User: The target is an HPt domain-containing protein from Caulobacteraceae, possibly just one domain of it: MGNDPLAPLRARFTQRCVDDVATLRSLLNQDPVVRREPLRMLAHRLSGIAGSFGHTSLSTLAGDIDYDLTQDQLVTDEKLSELVTALELIIREVRGSGPTGS
The starting minibinder is: MSEEELEEVLRRLGEGYAAYPSDGDSVLVVYRRKYRIGYWGIRAVARRLPSGEPEYSLELYDELTKDKFPHPPTTNPEEAKAVIRALAAQ

Modelled complex:
């Protein structure tokens, strides 16, 4: 019998990570100025939610993006790709999908 | 969980909480934690179903974006308390 009272929320968080990957990949196709506000909002809520589930590295990365955008800095494609990679690692870890190739 | 019990649980979680009376069937209790830019917290509502049984709805809430991250509602007060404690411990 599971003793993790947060199990339903963790499952919902994993689905949020999946949705956020899709959103971020769409934003990678947009001009950095155009994507600024949607990216900031995503990063802000992700930073708080990831921290709530103990994903400190993801929370820090998203929080840094949120902060940079709040300071009127643009965020590079490389930084967004780093965020996507962090999310995909969490998704893979939860679903038990190991790397099968390289 | 009665209104008084839920408020007591949230009060014991520490600084940053506030409790608000809601409409006649419910109570809204908020536990807030400041994060770098803005606040997020735990919102909990206990309301009475038409059957007379209490139902507890809990969620993470982000004040800046108004985003909500809800836990499935439960009629089990011990489950509700466990969720609140676990969220507060993170």
């Amino acid at each position: 019998m599971g003793n993790d009272p947060l199990a339903p929320l963790r499952a919902r968080f994993t689905q949020r990570c999946v949705d956020d990957v899709a959103t971020l990949r769409s934003l990678l196709n947009q001009d950095p100025v155009v994507r600024r506000e949607p990216l900031r909002m995503l990063a802000h809520r992700l930073s708080g939610i990831a921290g709530s589930f103990g994903h400190t590295s993801l929370s820090t990365l998203a929080g840094d993006i949120d902060y940079d955008l709040t300071q009127d800095q643009l965020v590079t494609d490389e930084k967004l790709s780093e965020l996507v990679t962090a999310l995909e690692l969490i998704i893979r870890e939860v679903r038990g999908s190991g790397p099968t190739g390289s | 969980m009665s209104e008084e019990e839920l408020e007591e649980v949230l009060r014991r979680l520490g600084e940053g909480y506030a409790a608000y009376p809601s409409d006649g069937d419910s109570v809204l209790v908020v536990y807030r934690r400041k994060y770098r830019i803005g606040y997020w917290g735990i919102r909990a509502v206990a309301r009475r179903l038409p059957s007379g049984e209490p139902e507890y709805s809990l969620e993470l809430y982000d004040e800046l974006t108004k985003d909500k991250f809800p836990h499935p509602p439960t009629t089990n007060p011990e489950e509700a308390k466990a969720v609140i404690r676990a969220l507060a411990a993170q």
How does it sit on the target?

Model: It lays a sheet, loops and a helix against the target's helices. Binder F69 nestles among target L9, R12, F13, R16, I49 and F53, while binder L87 meets target L6 and L9. Binder I37 lies against target H44 and Y67, and binder R36 forms a salt bridge with target D64. All structures and binding outcomes here are computed, not measured.

User: What do Y31L, P77A and Q90N do together?

Model: Of these binder residues, only Q90 consistently touches the target, at L6 and S52. Predicted affinity is higher, so this variant becomes the baseline, the design on which further edits are made. N90 hydrogen-bonds to the backbone of target S52. Its shorter amide may fit better there, though no single edit can take the credit.

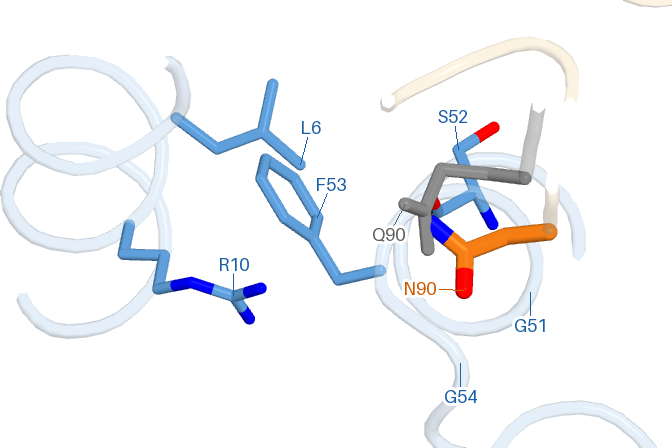
Q90N is shown near target L6, S52 and F53, with the old side chain gray, the new one orange and target residues blue. In every panel, a dashed line is a polar contact in that particular model; the text follows the consensus of the predictions, so the two can differ.

User: What about W40S, H71V and N90S?

Model: In the baseline, W40 rests against target R45, G48 and I49, H71 against target P8 and L9, and N90 bonds to target S52. The variant is inferior by the score and is dropped. Its placement is too uncertain to describe, but shrinking these side chains plausibly removes too much contact surface.

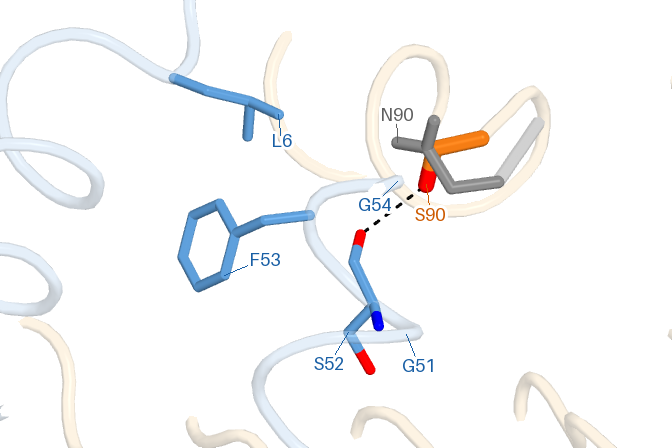
N90S is shown near target G51, S52 and F53.

User: How does L58I fare?

Model: Binder L58, in the third strand, has no lasting contact with the target. The edit gives higher predicted affinity and joins the baseline. Isoleucine also stays off the interface; its branched side chain generally suits strands and may steady the sheet.

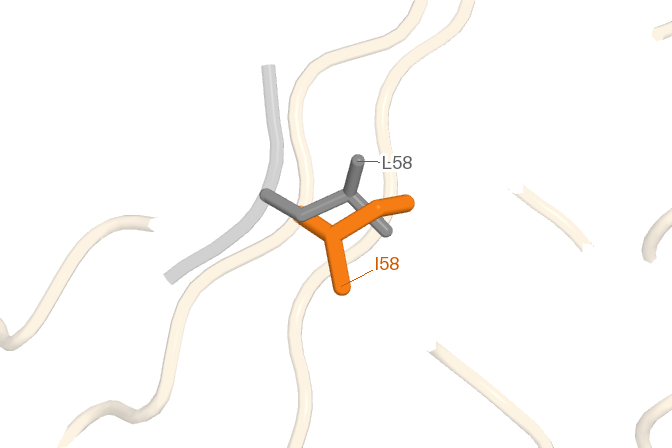
L58I is shown with no target residue close enough to draw.

User: And E79L?

Model: E79 sits in the binder's second helix without engaging the target. Predicted affinity is lower, so glutamate stays. Leucine reaches target P5, but binder W40 loses target R45. The new contact may not repay the loss of a charged surface residue.

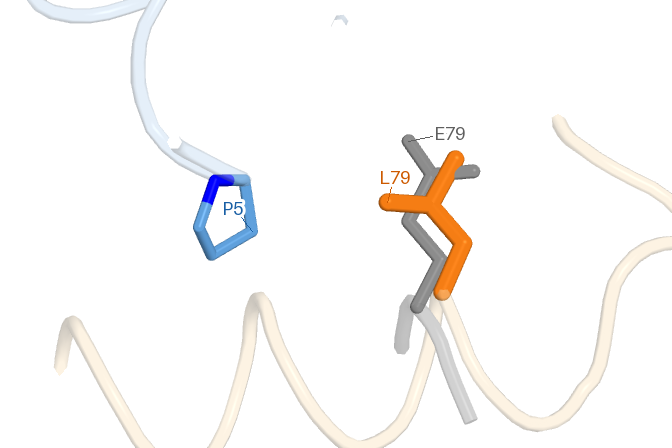
E79L is shown beside target P5.

User: What happens with Y35S?

Model: Binder Y35 reaches from a loop to target G48. By the score, this variant is inferior and is set aside. Serine makes no regular contact, although binder L60 gains target F53. A broad ring probably covers the flat patch left by a glycine better than serine can.

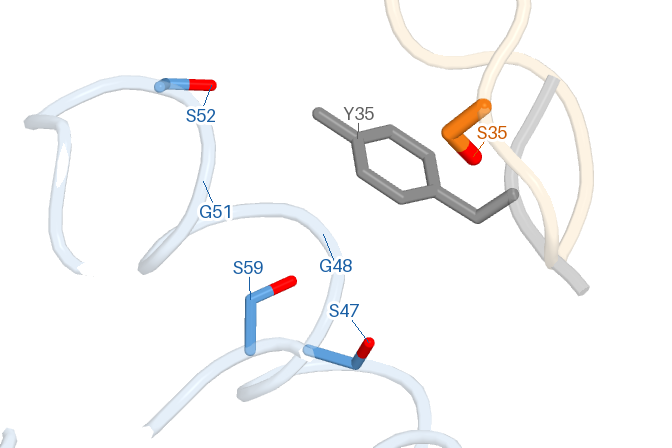
Y35S is shown near target G48, G51 and S52.

User: What does I37Y do?

Model: Binder I37 touches target D66, Y67 and T70, with a backbone hydrogen bond to target H44. Predicted affinity comes out lower, and isoleucine is kept. Tyrosine meets target G63 and Y67 instead, suggesting that the long ring cannot settle into the same niche.

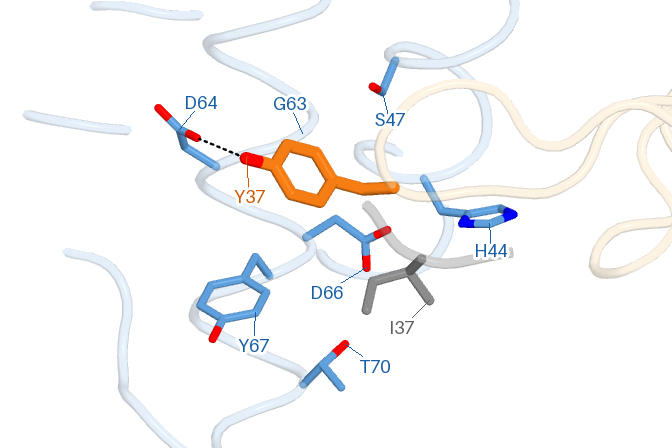
I37Y is shown near target H44, G63, D66 and Y67.

User: How about L60A?

Model: L60, in the binder's third strand, leans on target S52. The variant is far inferior by the score and is discarded. Alanine only grazes target I49. Despite new contacts elsewhere, binder W40 loses target R45 and I49, and binder L87 loses target L9. Leucine's bulk seems to support the surrounding interface.

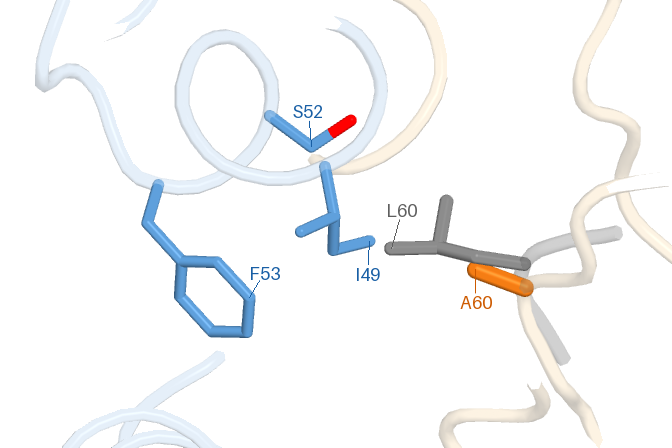
L60A is shown near target I49, S52 and F53.

User: What about L6I on the binder?

Model: The binder's own L6 lies in its first helix, off the interface. This variant is superior by the score and becomes the baseline. Isoleucine does not engage the target either, and binder D67 stops resting against target R45. The contacts do not explain the gain.

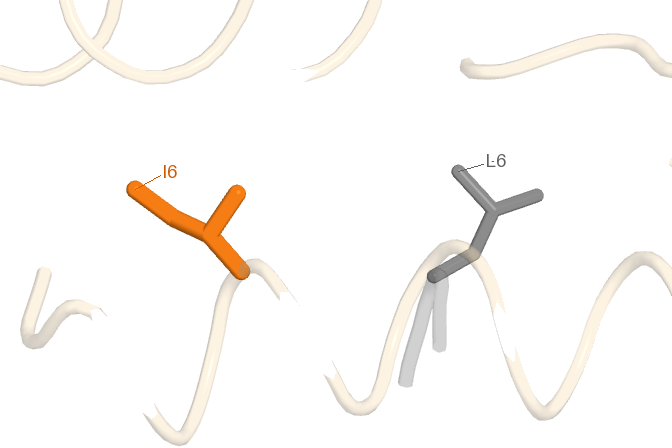
Binder L6I is shown with the old binder laid onto the new pose and no target residue in range.

User: And P54V?

Model: Binder P54, in the third strand, has no regular partner on the target. Predicted affinity is much lower, so proline remains. Valine has no partner either, but binder Y35 loses its hydrogen bond to the target's S52 backbone, while binder D67 gains a salt bridge with target R16. Proline may help set the sheet's shape.

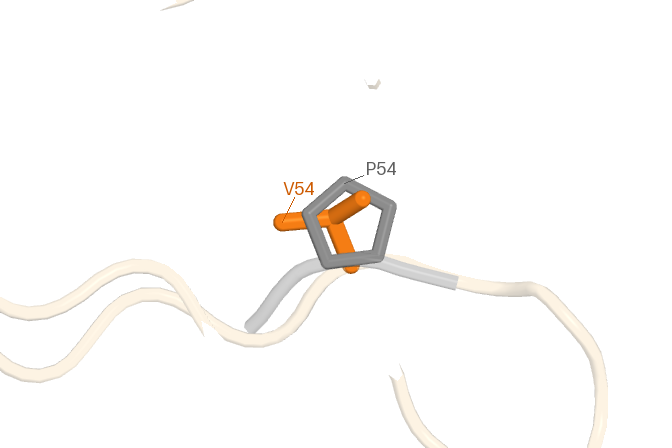
P54V is shown with no target residue nearby.

User: What comes of R47E, L64I and N90Q?

Model: Binder R47 is off the interface, and L64 brushes target H44. N90 bonds to the target's S52 backbone and touches its F53 and G54. The combination has much lower predicted affinity and is not kept. E47 stays off the interface, I64 rests against target H44, and Q90 touches target S52 without the bond. That fits a preference for asparagine, but the charge reversal or the loop edit could also be responsible.

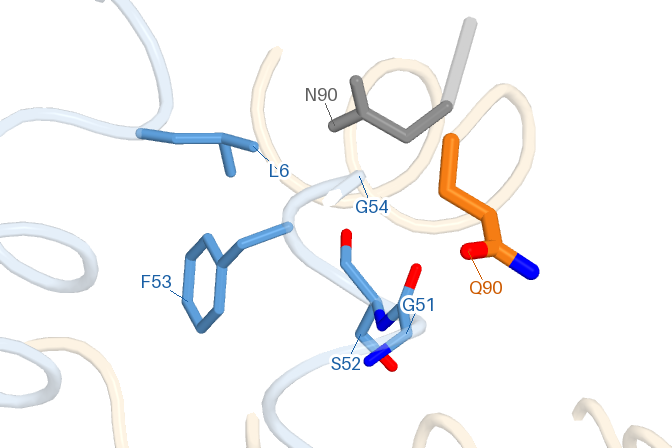
N90Q is shown near target S52, F53 and G54.

User: How do D62Q, F69W and A86S fare?

Model: D62 hydrogen-bonds to target H44, F69 sits among target L9, R12, F13, I49 and F53, and A86 meets target L6. By the score the variant is far inferior, leaving the baseline unchanged. Q62 and S86 keep those partners, whereas W69 gains target R16 and loses target L9 and F53. Tryptophan may be too large for the pocket, though its effect is not isolated.

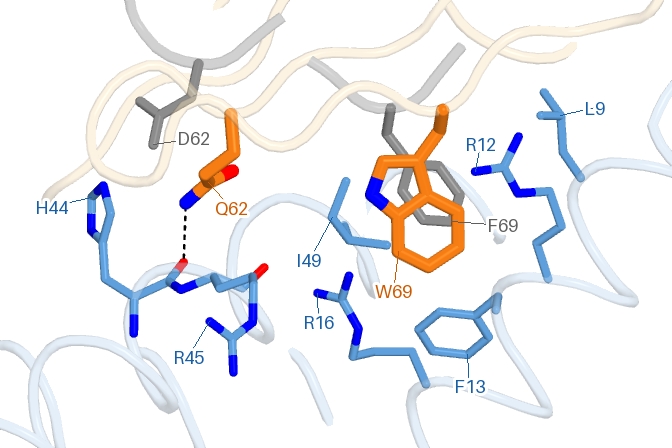
F69W and D62Q are shown near target L9, F13, R16, H44 and I49.

User: What about I37T?

Model: Binder I37 now touches target H44, D66 and Y67. Predicted affinity is lower, so the edit is dropped. Threonine hydrogen-bonds to target H44 and D66, yet binder Y35 loses its bond to target S52 and binder R36 loses target G63. Together with I37Y, this suggests that a medium-sized nonpolar side chain fits best.

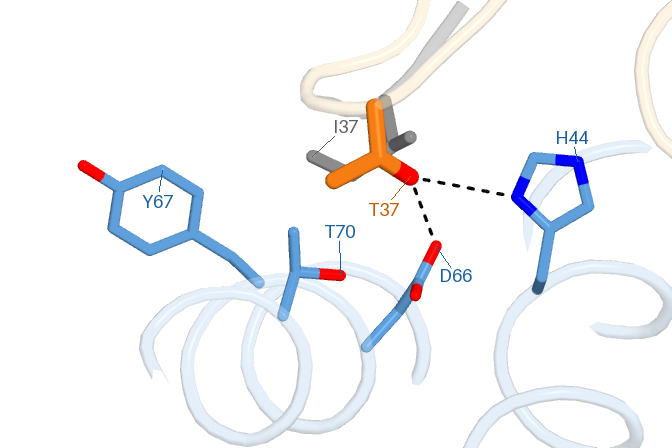
I37T is shown near target H44, D66 and Y67.

User: What does E79L do on the present baseline?

Model: Binder E79 still has no lasting target contact. This time predicted affinity is much lower, and glutamate again stays. Leucine touches target P5 as before, and no contact is lost to explain the drop. The cost may lie within the binder.

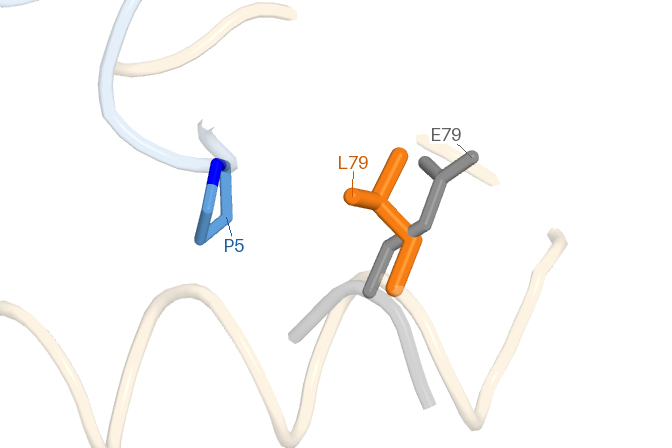
E79L is shown next to target P5.

User: And L64M?

Model: Binder L64 skims target H44 from a loop. The variant is inferior by the score and is not carried forward. Methionine meets H44 more fully, and binder D67 settles against target R45. Ordering a more flexible side chain may cost more than these contacts return.

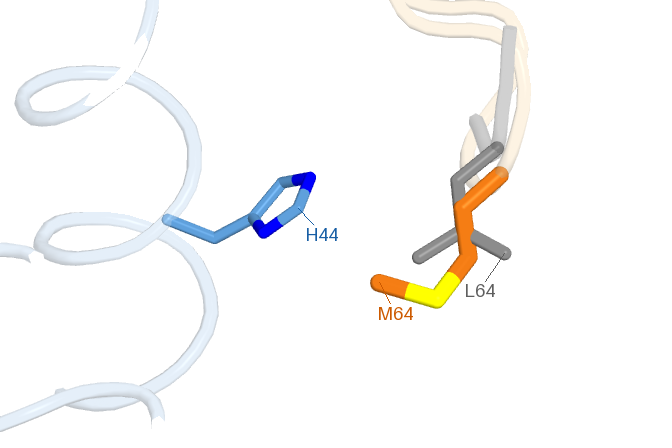
L64M is shown beside target H44.

User: What happens with L60I, F69Y and H71Y?

Model: L60 touches target S52, and F69 fills its largely nonpolar pocket. H71 lies against target P8 and L9 and hydrogen-bonds to the target's P5 backbone. Predicted affinity is far lower, so none is kept. I60 adds target I49 and F53, Y69 bonds to the backbone of target R12 and F13, and Y71 loses the P5 bond. Burying a hydroxyl or losing that bond could hurt, but the effects cannot be separated.

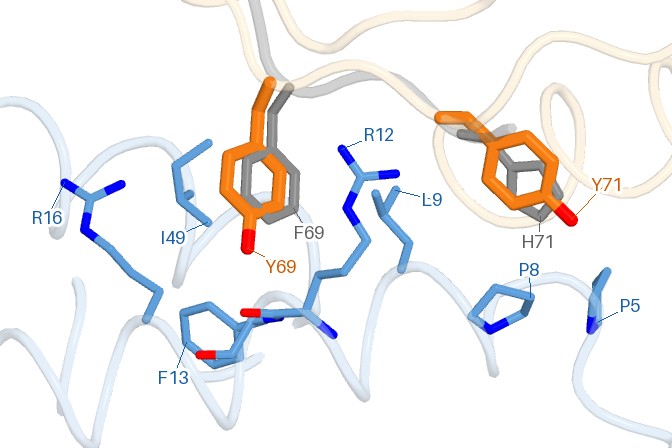
F69Y and H71Y are shown near target P5, P8, L9, R12 and F13.

User: How about L87D?

Model: L87, in the binder's second helix, sits against target L6 and L9. The variant is far inferior by the score, and leucine stays. No reliable pose emerges, probably because a charged aspartate is costly to bury against leucines.

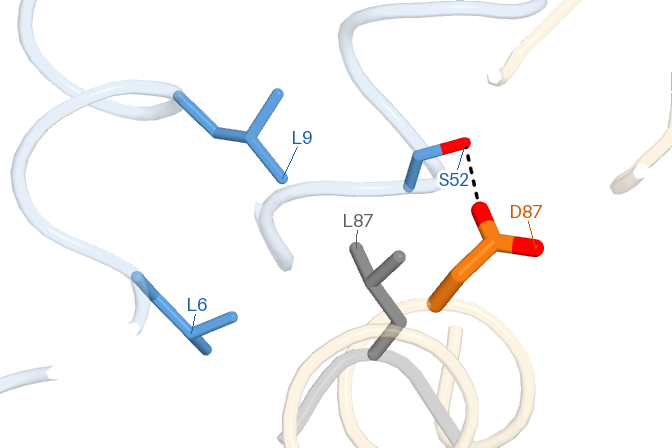
L87D is shown near target L6, L9 and S52.

User: What does R12A on the binder do?

Model: The binder's R12, in its first helix, does not engage the target. Predicted affinity is much lower, so the baseline stands. Alanine makes no lasting contact either, so the interface offers no explanation. Arginine may support the binder's own fold.

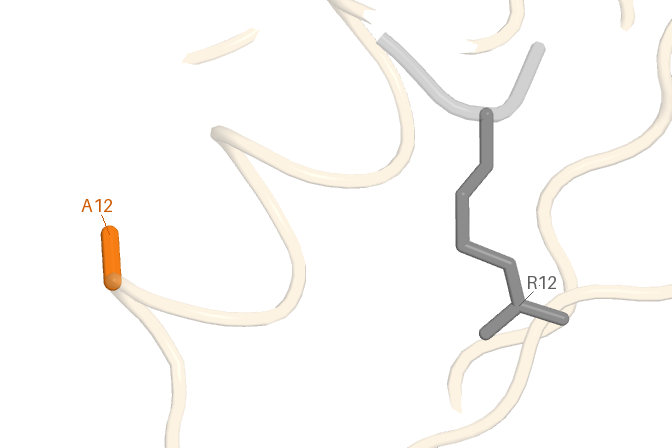
Binder R12A is shown with the old binder laid onto the new pose and no target residue in range.

User: Which design is best overall?

Model: The baseline carrying L6I, Y31L, L58I, P77A and Q90N, whose predicted affinity is far higher than the starting design's and whose interface is modelled with confidence. Its sequence is: MSEEEIEEVLRRLGEGYAAYPSDGDSVLVVLRRKYRIGYWGIRAVARRLPSGEPEYSIELYDELTKDKFPHPPTTNAEEAKAVIRALAAN

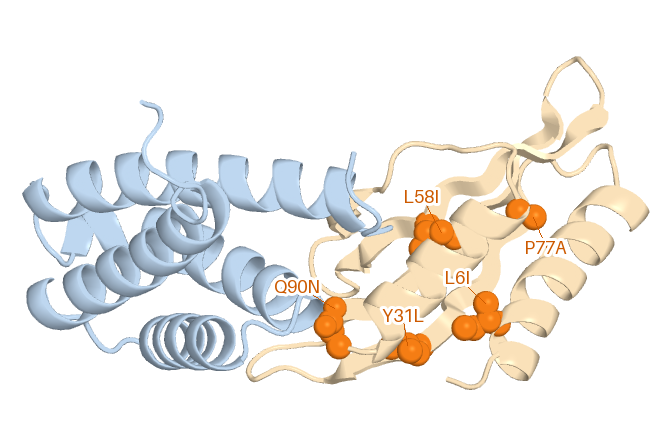
The whole final complex is shown with the target pale blue, the binder pale orange and side chains that differ from the start as orange spheres.

User: What does this target want from a binder?

Model: The predictions favor well-fitted nonpolar and aromatic side chains. Single edits support binder L87 against target L6 and L9, binder L60 beside target S52, binder Y35 over target G48, and binder I37 among target H44, D66 and Y67. Combined edits suggest, less firmly, keeping binder F69 in the pocket around target F13 and F53, and binder W40 against target R45 and I49.

Around these, the favored design hydrogen-bonds from Y35 and N90 to the target's S52 backbone, from H71 to its P5 backbone and from D62 to its H44, while R36 forms a salt bridge with its D64. Away from the interface, the predictions favor binder I6, R12, P54, I58 and E79.

They argue against putting a charge on the target's leucine patch, shrinking the binder's main contact residues, or assuming that an added contact means higher predicted affinity.